Design review of a minibinder against NapD

The site on NapD, a chaperone from Desulfuromonadia, poses a mixed chemical problem. An exposed strand edge offers backbone hydrogen bonds, the helix beside it presents nonpolar side chains, and histidines and acidic residues border both. A binder has to cover the oily surface without leaving those polar groups cut off from water and unpaired.

The target sequence, which may be one domain of the protein: MPVSGVVITCVDGCAQDVAQRIAAFDGVEVHGVLPDGQIVAVLEADTVDGEVQMFAGFHEVEGVVAVRLAYHHFDDTEQLPS

The starting binder, 78 residues long: GITLTVTVPRLKGGWSFFALTIRTKEGVRELLSLERRASARDRRMMKNMLMRLAEVLKENLSKTHPVRIVVREIPPPQ

Structure prediction before any mutation:
């Protein structure tokens, strides 16, 4: 099961709204908003496909500029698609 | 149009940069990125994840703009 630590960069002034919307995703836990307005979160999905949909969903949230992975773990049993 | 670029390391091992970026008339944004030491398996898995993310985003964006996906393999930064 993939687990990611992410840092999300937002449009100035949007961090609280974005954090609220990010926290609403299933499998996402927002850990805080840094003094510079970046959002720190951990996300866990059942599959690589699940995390892909979650990342795509983040970019549908108005005000999200960039998502940086601080760490990422693929499940050892996850198969590479062709 | 819009270009989605998946950036992966050309060489296995070492310090590696992975990214998905979007180029529009307004400029280039880094949508998702990761910088770490990466095994060959990590490279394949991360490339796969980024390609699938690019495909999902392309499907959504193509409703309003022509979109293409490009893969870029780069050496690690010096």
């Amino acid at each position: 099961m993939p687990v990611s630590g992410v840092v999300i960069t937002c449009v100035d002034g949007c961090a609280q709204d974005v954090a609220q919307r990010i926290a609403a995703f299933d499998g996402v836990e927002v850990h805080g908003v840094l003094p510079d307005g970046q959002i720190v979160a951990v996300l866990e999905a059942d599959t690589v496909d699940g995390e892909v949909q979650m990342f795509a969903g983040f970019h549908e949230v108005e005000g999200v500029v960039a998502v940086r992975l601080a760490y990422h773990h693929f499940d050892d049993t996850e198969q590479l698609p062709s | 149009g819009i270009t989605l670029t998946v950036t992966v390391p050309r060489l296995k091992g070492g310090w590696s940069f992975f990214a998905l970026t979007i180029r529009t008339k307004e400029g280039v944004r880094e949508l998702l990125s990761l910088e770490r030491r990466a095994s060959a398996r990590d490279r394949r898995m991360m490339k796969n994840m980024l390609m699938r993310l690019a495909e999902v985003l392309k499907e959504n964006l193509s409703k309003t703009h022509p979109v293409r996906i490009v893969v870029r393999e780069i050496p690690p930064p010096q």

All structures and binding effects described here are computed, and none has been measured.

At the start, the binder's third strand pairs with the target's strand at Val67 and Leu69. The binder's helix lays Met49, Leu53, Val56 and Leu57 against the target's helix, around target Val52, Phe55 and Ala56. Each mutant carries one or more replacements in the binder and is made from, and compared with, the current lead, which is initially the starting design.

1. S33E replaces a third-strand serine whose backbone pairs with target Val67 and Leu69. The prediction places this mutant below the current lead, and it is set aside. Glu33 keeps the pairing and adds contact with target Arg68, while the helix contacts rearrange and binder Met49 loses target Val52. That disturbance may outweigh any benefit from putting an acid beside an arginine.

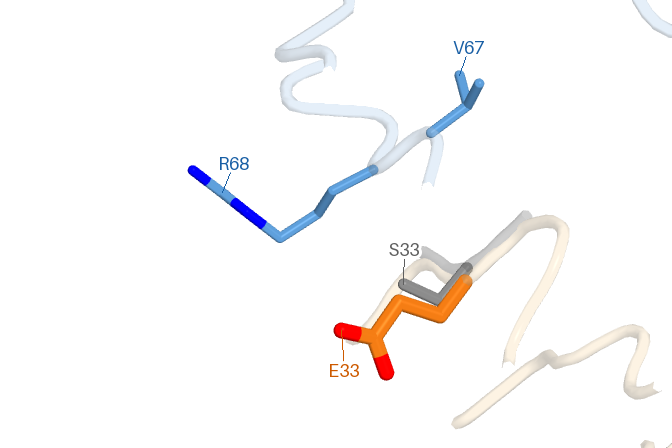
S33E is shown with target Val67 and Arg68, with the old side chain gray, the new one orange and target residues blue, as in all close-ups. Dashes in these pictures mark polar contacts in a single prediction; a bond that most other predictions lack is treated as absent in the text.

2. L31N, N48M and R52H come together. On the binder's third strand, Leu31 rests against target His59 and uses its backbone to hydrogen-bond with His59 and Val67. On the binder's helix, Asn48 touches target Pro81, while Arg52 lies against target Val52 and forms a salt bridge with Asp49. The mutant is predicted to bind far worse and is dropped. It has no reliable bound model, so lost nonpolar contact and lost charge pairing are only possible causes.

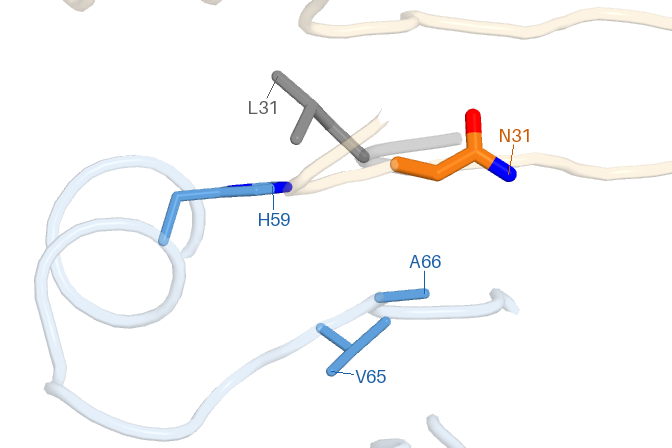
L31N is shown with target His59, Val65 and Ala66.

3. S16T changes a second-strand serine with no lasting target contact, and M45R changes a helix methionine that lies against target Phe74, Glu78 and Leu80. In predicted binding, the pair is about on par with the current lead, which stays. Arg45 keeps Phe74 and hydrogen-bonds to the backbone of target Asp75, but binder Arg41 loses its bonds to that same loop. The gain and the loss may cancel.

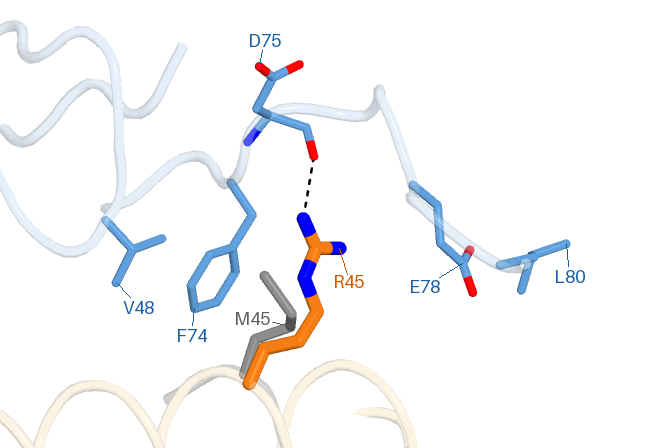
M45R is shown with target Val48, Phe74, Asp75, Glu78 and Leu80.

4. I22E, R36Q and D42E alter the second strand, third strand and helix, respectively. Of the old residues, only Arg36 has a steady contact, a hydrogen bond to the backbone of target His72. Predicted affinity goes up, and this mutant becomes the current lead. Gln36 preserves the bond, Glu42 grazes target Phe74, and Glu22 has no steady partner. Binder Leu34 gains target Tyr71 and His72, although a few helix contacts with the target's loop disappear. A closer fit along the strand may explain the gain, but no single replacement can be credited.

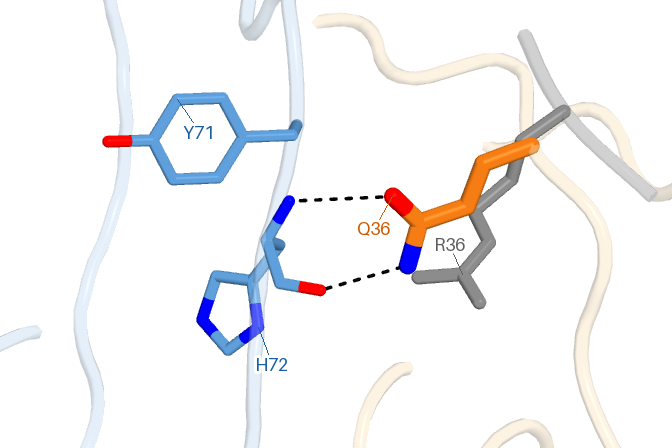
R36Q is shown with target Tyr71 and His72.

5. A40E puts an acid in place of a helix alanine that makes no regular contact with NapD. The resulting binder is expected to be much weaker than the current lead, so Ala40 stays. No dependable bound arrangement emerges, and the contacts do not explain the loss. The larger, charged side chain might disturb the binder's own structure.

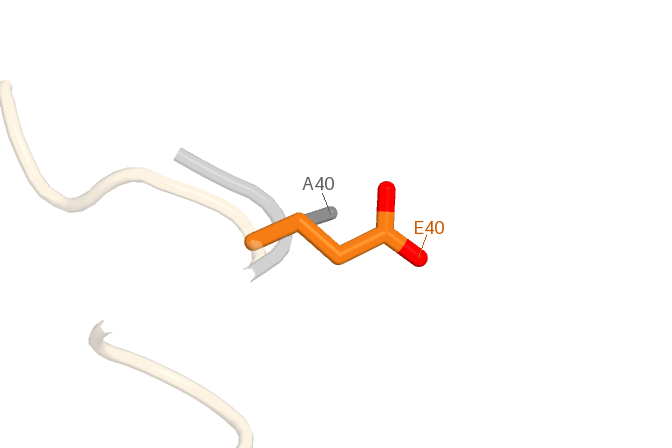
A40E is laid onto the earlier design's pose, with no target residue near enough to draw.

6. T3I replaces a first-strand threonine that lies outside the interface. The prediction places it roughly level with the current lead, and it is not adopted. Ile3 also stays clear of the target, consistent with the lack of effect.

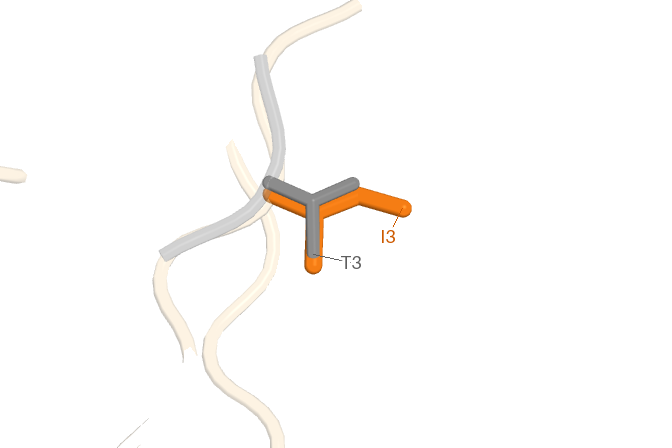
T3I is shown with no target residue within drawing range.

7. R41K exchanges one basic helix residue for another, where the current lead's arginine only brushes target Asp75, Asp76 and Gln79. The mutant brings no clear predicted gain or loss, and Arg41 stays. Lys41 hydrogen-bonds to the backbone of target Glu78. Either positive side chain seems acceptable beside this acidic loop.

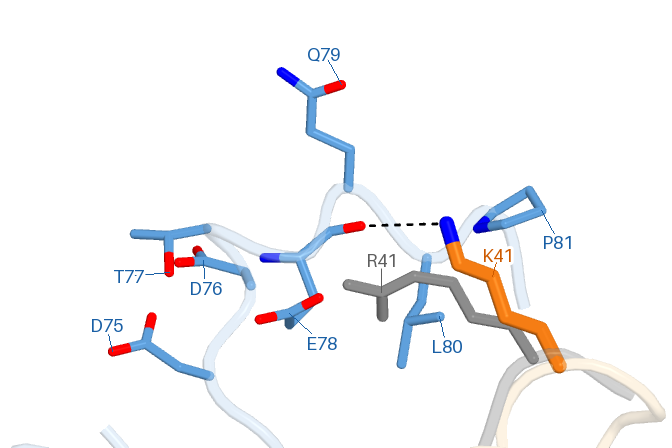
R41K is shown with the target segment from Asp75 to Pro81.

8. L31S and M49I replace the leucine against target His59 and the methionine nestled among target Val48, Glu51, Val52 and Phe55. In modelled binding, the mutant is inferior to the current lead and is discarded. Ser31 holds on to His59 but loses the backbone pairing with target Val67, and Ile49 only skims the methionine's former partners. A shorter, branched isoleucine may lack the reach for this patch, although the serine could also account for the loss.

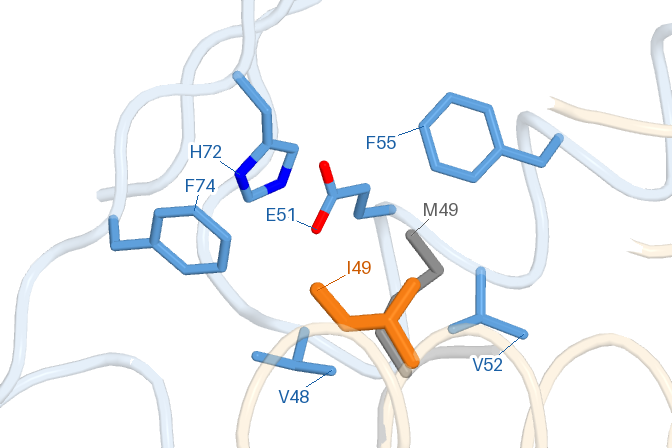
M49I is shown with target Val48, Glu51, Val52, Phe55, His72 and Phe74.

9. L31R, Q36Y and R52V replace the leucine on target His59, the glutamine bonded to the backbone of target His72, and the arginine paired with target Asp49. Computed affinity falls steeply, and none of the three is kept. The complex cannot be modelled with confidence. Valine cannot form the salt bridge, but its share of the loss cannot be separated from that of the two bulkier strand residues.

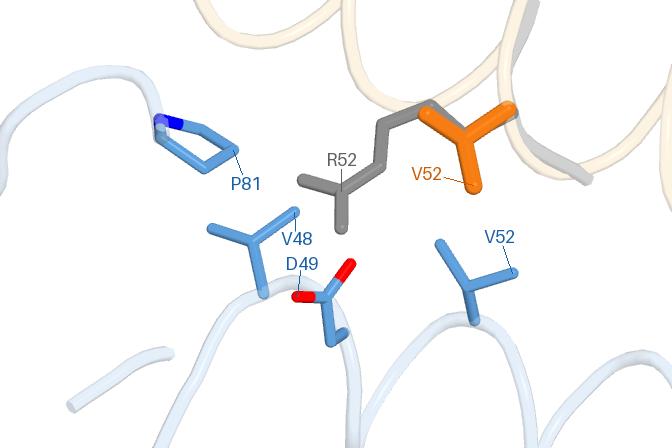
R52V is laid onto the earlier design's pose beside target Val48, Asp49, Val52 and Pro81.

10. M45R and M46F change neighboring helix methionines, the first touching target Phe74, Glu78 and Leu80, and the second target His72 and Phe74. This binder is predicted to be comparable to the current lead, which is retained. Arg45 forms salt bridges with target Asp76 and Glu78, and Phe46 adds target Leu69 to that position's partners. The extra contacts bring no clear benefit, perhaps because exposed charges give up favorable hydration when they pair.

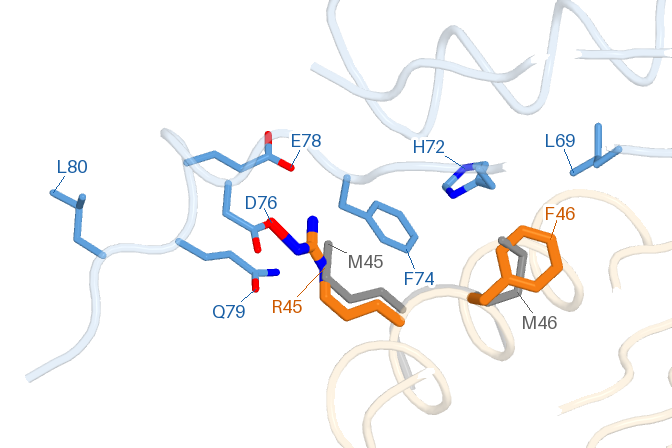
M45R and M46F are shown with target Leu69, His72, Phe74, Asp76, Glu78, Gln79 and Leu80.

11. R29M replaces a third-strand arginine that makes only glancing contact with target His59, Val64 and Val65 in the current lead. The prediction puts the mutant far below that lead, so Arg29 stays. Met29 just reaches Val65, the binder shifts on the target, and binder Leu34 loses target His72. In the starting design this arginine hydrogen-bonds to the target backbone, so its charged tip may help position the strand in a way methionine cannot.

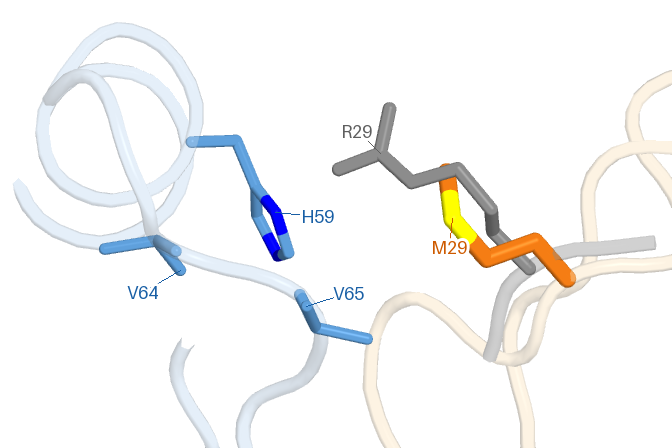
R29M is shown with target His59, Val64 and Val65.

12. E55N removes the charge from a helix position with no persistent target contact. The mutant is predicted to bind about as well as the current lead and is not carried forward. Asn55 finds no steady partner either, and although binder Glu42 settles against target Phe74, that appears to matter little.

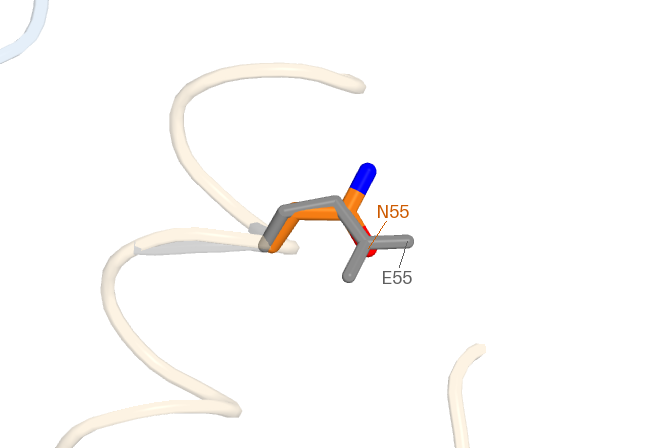
E55N is shown with no target residue close enough to include.

13. L31F, L32A and R44V change the leucine on target His59, the adjacent leucine covering target Phe55, Val67 and Leu69, and a helix arginine that grazes target Leu80. In expected binding, the mutant is far inferior to the current lead and is rejected. Phe31 still touches His59, but its backbone pairs with Leu69 instead of Val67. Ala32 retains only Leu69, and Val44 has no steady contact. Binder Ser33 also loses target Val67, and binder Met49 loses target Phe55. This suggests a slipped strand and a poorly filled nonpolar center.

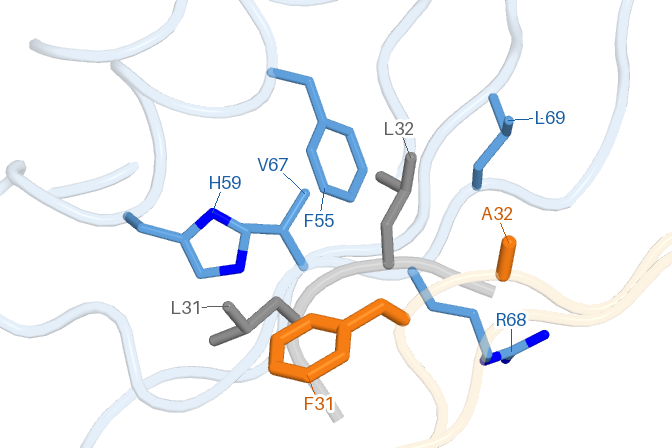
L31F and L32A are shown with target Phe55, His59, Val67, Arg68 and Leu69.

14. L31A and R44L shorten the leucine against target His59 and neutralize the position at the edge of target Leu80. Predicted affinity drops sharply, and the current lead stands. There is no trustworthy bound model to inspect. Since Leu31 makes the more substantial contact, its loss is the likelier cause, though this mutant does not isolate it.

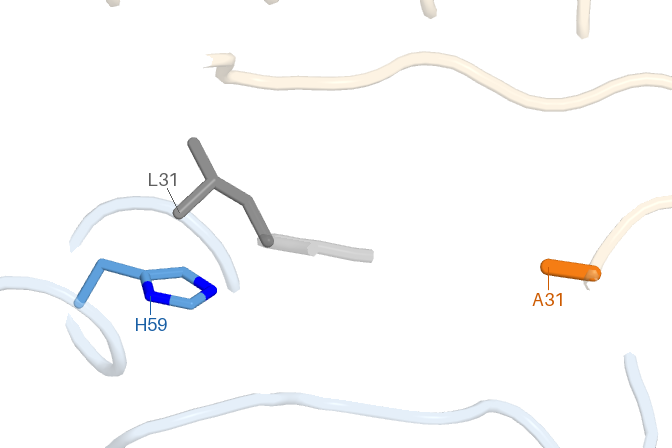
L31A is laid onto the earlier design's pose beside target His59.

15. P9R replaces a first-strand proline that has no steady contact with NapD. This binder is predicted to be stronger than the current lead and takes its place. Arg9 has no steady target contact either, so the interface does not explain the gain. Removing proline restores a backbone NH and may regularize the strand, or the positive charge may suit the acidic target at a distance.

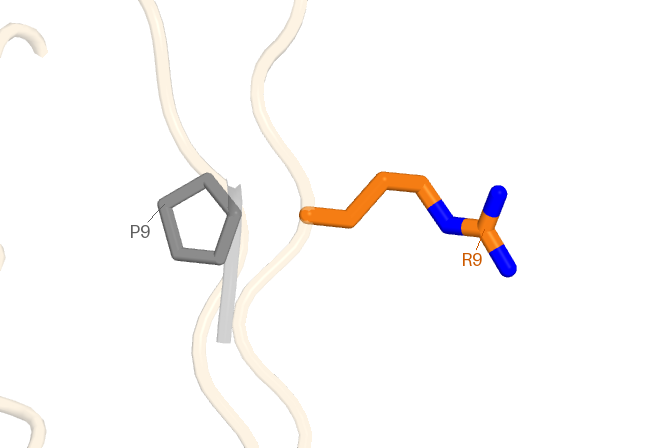
P9R is shown with no target residue near enough to draw.

16. L31N and M49R put polar side chains in place of the leucine on target His59 and the methionine among target Val48, Glu51, Val52 and Phe55. The prediction ranks the mutant far below the current lead, and both replacements are dropped. Asn31 keeps the leucine's contacts, though binder Leu32 loses target Val67. Arg49 leaves Val52 and Phe55, forming salt bridges with target Glu51 and Glu78 and a hydrogen bond with His72. These polar bonds may not repay the lost nonpolar packing, but either replacement could contribute.

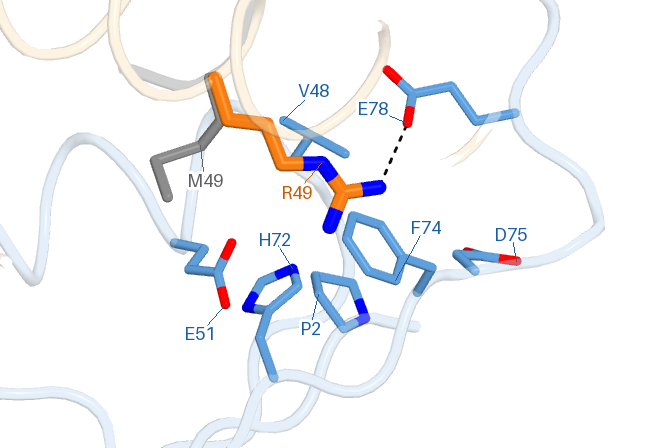
M49R is shown with target Pro2, Val48, Glu51, His72, Phe74, Asp75 and Glu78.

17. M45R and N60K alter two helix residues, a methionine now lying against target Phe74 and Leu80 and an asparagine hydrogen-bonded to target Glu60. The mutant is predicted to bind better and is kept as the current lead. Arg45 retains Phe74 and forms a salt bridge with target Asp76, while Lys60 forms one with Glu60. Binder Val56 gains target Val52, and binder Leu31 loses its backbone bond to target Val67. Charge pairing toward both ends of the helix plausibly helps. M45R brings no net gain in its earlier combinations, but neither replacement is tested alone, so the credit stays with the pair.

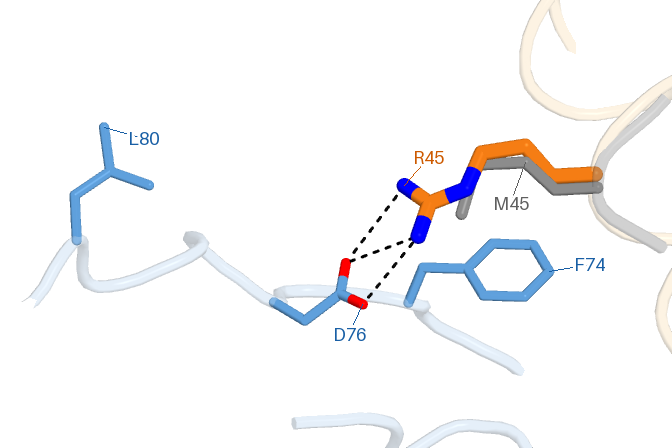
M45R is shown with target Phe74, Asp76 and Leu80.

18. T3I is applied to the new lead, in which Thr3 still has no steady target contact. In predicted binding, the mutant is inferior to the current lead and is not kept. Ile3 remains outside the interface, while binder Met49 loses contact with target Glu51. The contacts do not reveal how the two are linked, but the contrast with mutant 6 suggests that a replacement's effect can depend on the surrounding sequence.

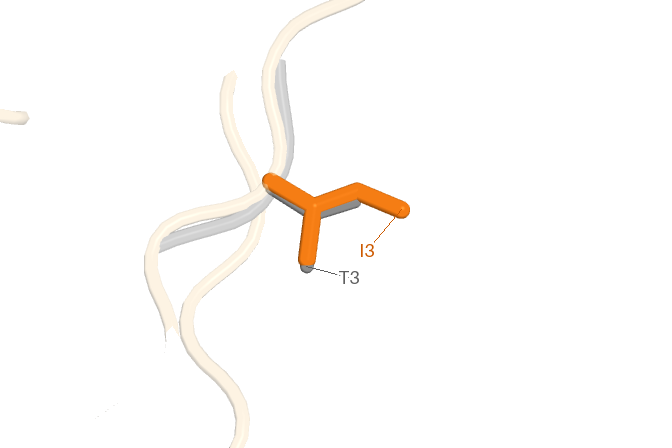
T3I is shown with no target residue close enough to draw.

The best design overall is mutant 17, which carries P9R, I22E, R36Q, D42E, M45R and N60K. It is predicted to bind far better than the starting design, and its interface is modelled with confidence.

Its sequence: GITLTVTVRRLKGGWSFFALTERTKEGVRELLSLEQRASARERRRMKNMLMRLAEVLKEKLSKTHPVRIVVREIPPPQ

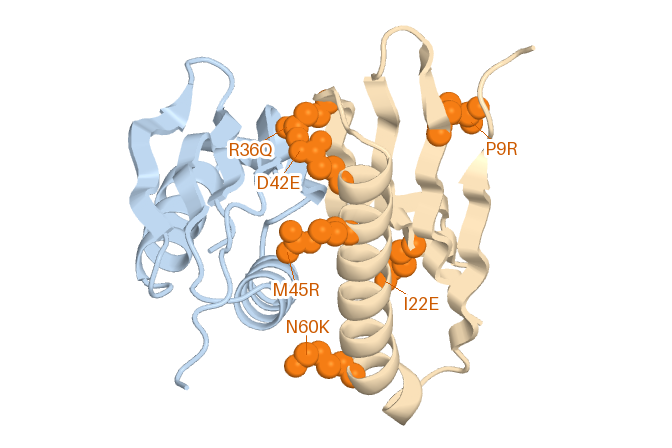
The final complex is shown with the target pale blue, the binder pale orange and the side chains that differ from the start as orange spheres.

The predictions favor a binder that pairs a strand with NapD's exposed edge and covers the neighboring nonpolar surface. On the binder's strand, Ser33 supplies backbone bonds to target Val67 and Leu69, leucines at 31, 32 and 34 cover target His59, Phe55, Leu69 and Tyr71, and a hydrogen-bond donor at 36 reaches the backbone of target His72. On the binder's helix, nonpolar Met46, Met49, Leu53, Val56 and Leu57 span the surface from target Phe74 to Ala56. Around this center, the favored design pairs basic residues with the target's acids: Arg45 with Asp76, Arg52 with Asp49, and Lys60 with Glu60.

The predictions also favor keeping binder Thr3, Arg9, Arg29 and Ala40, despite their having little or no target contact. They argue against glutamate at binder positions 33 and 40 and methionine at 29. Every mutant that replaces binder Leu31, Leu32, Met49 or Arg52 also fares worse, though always with other replacements present. The safest reading is to preserve the strand pairing and nonpolar center, and to keep new charges at the rim.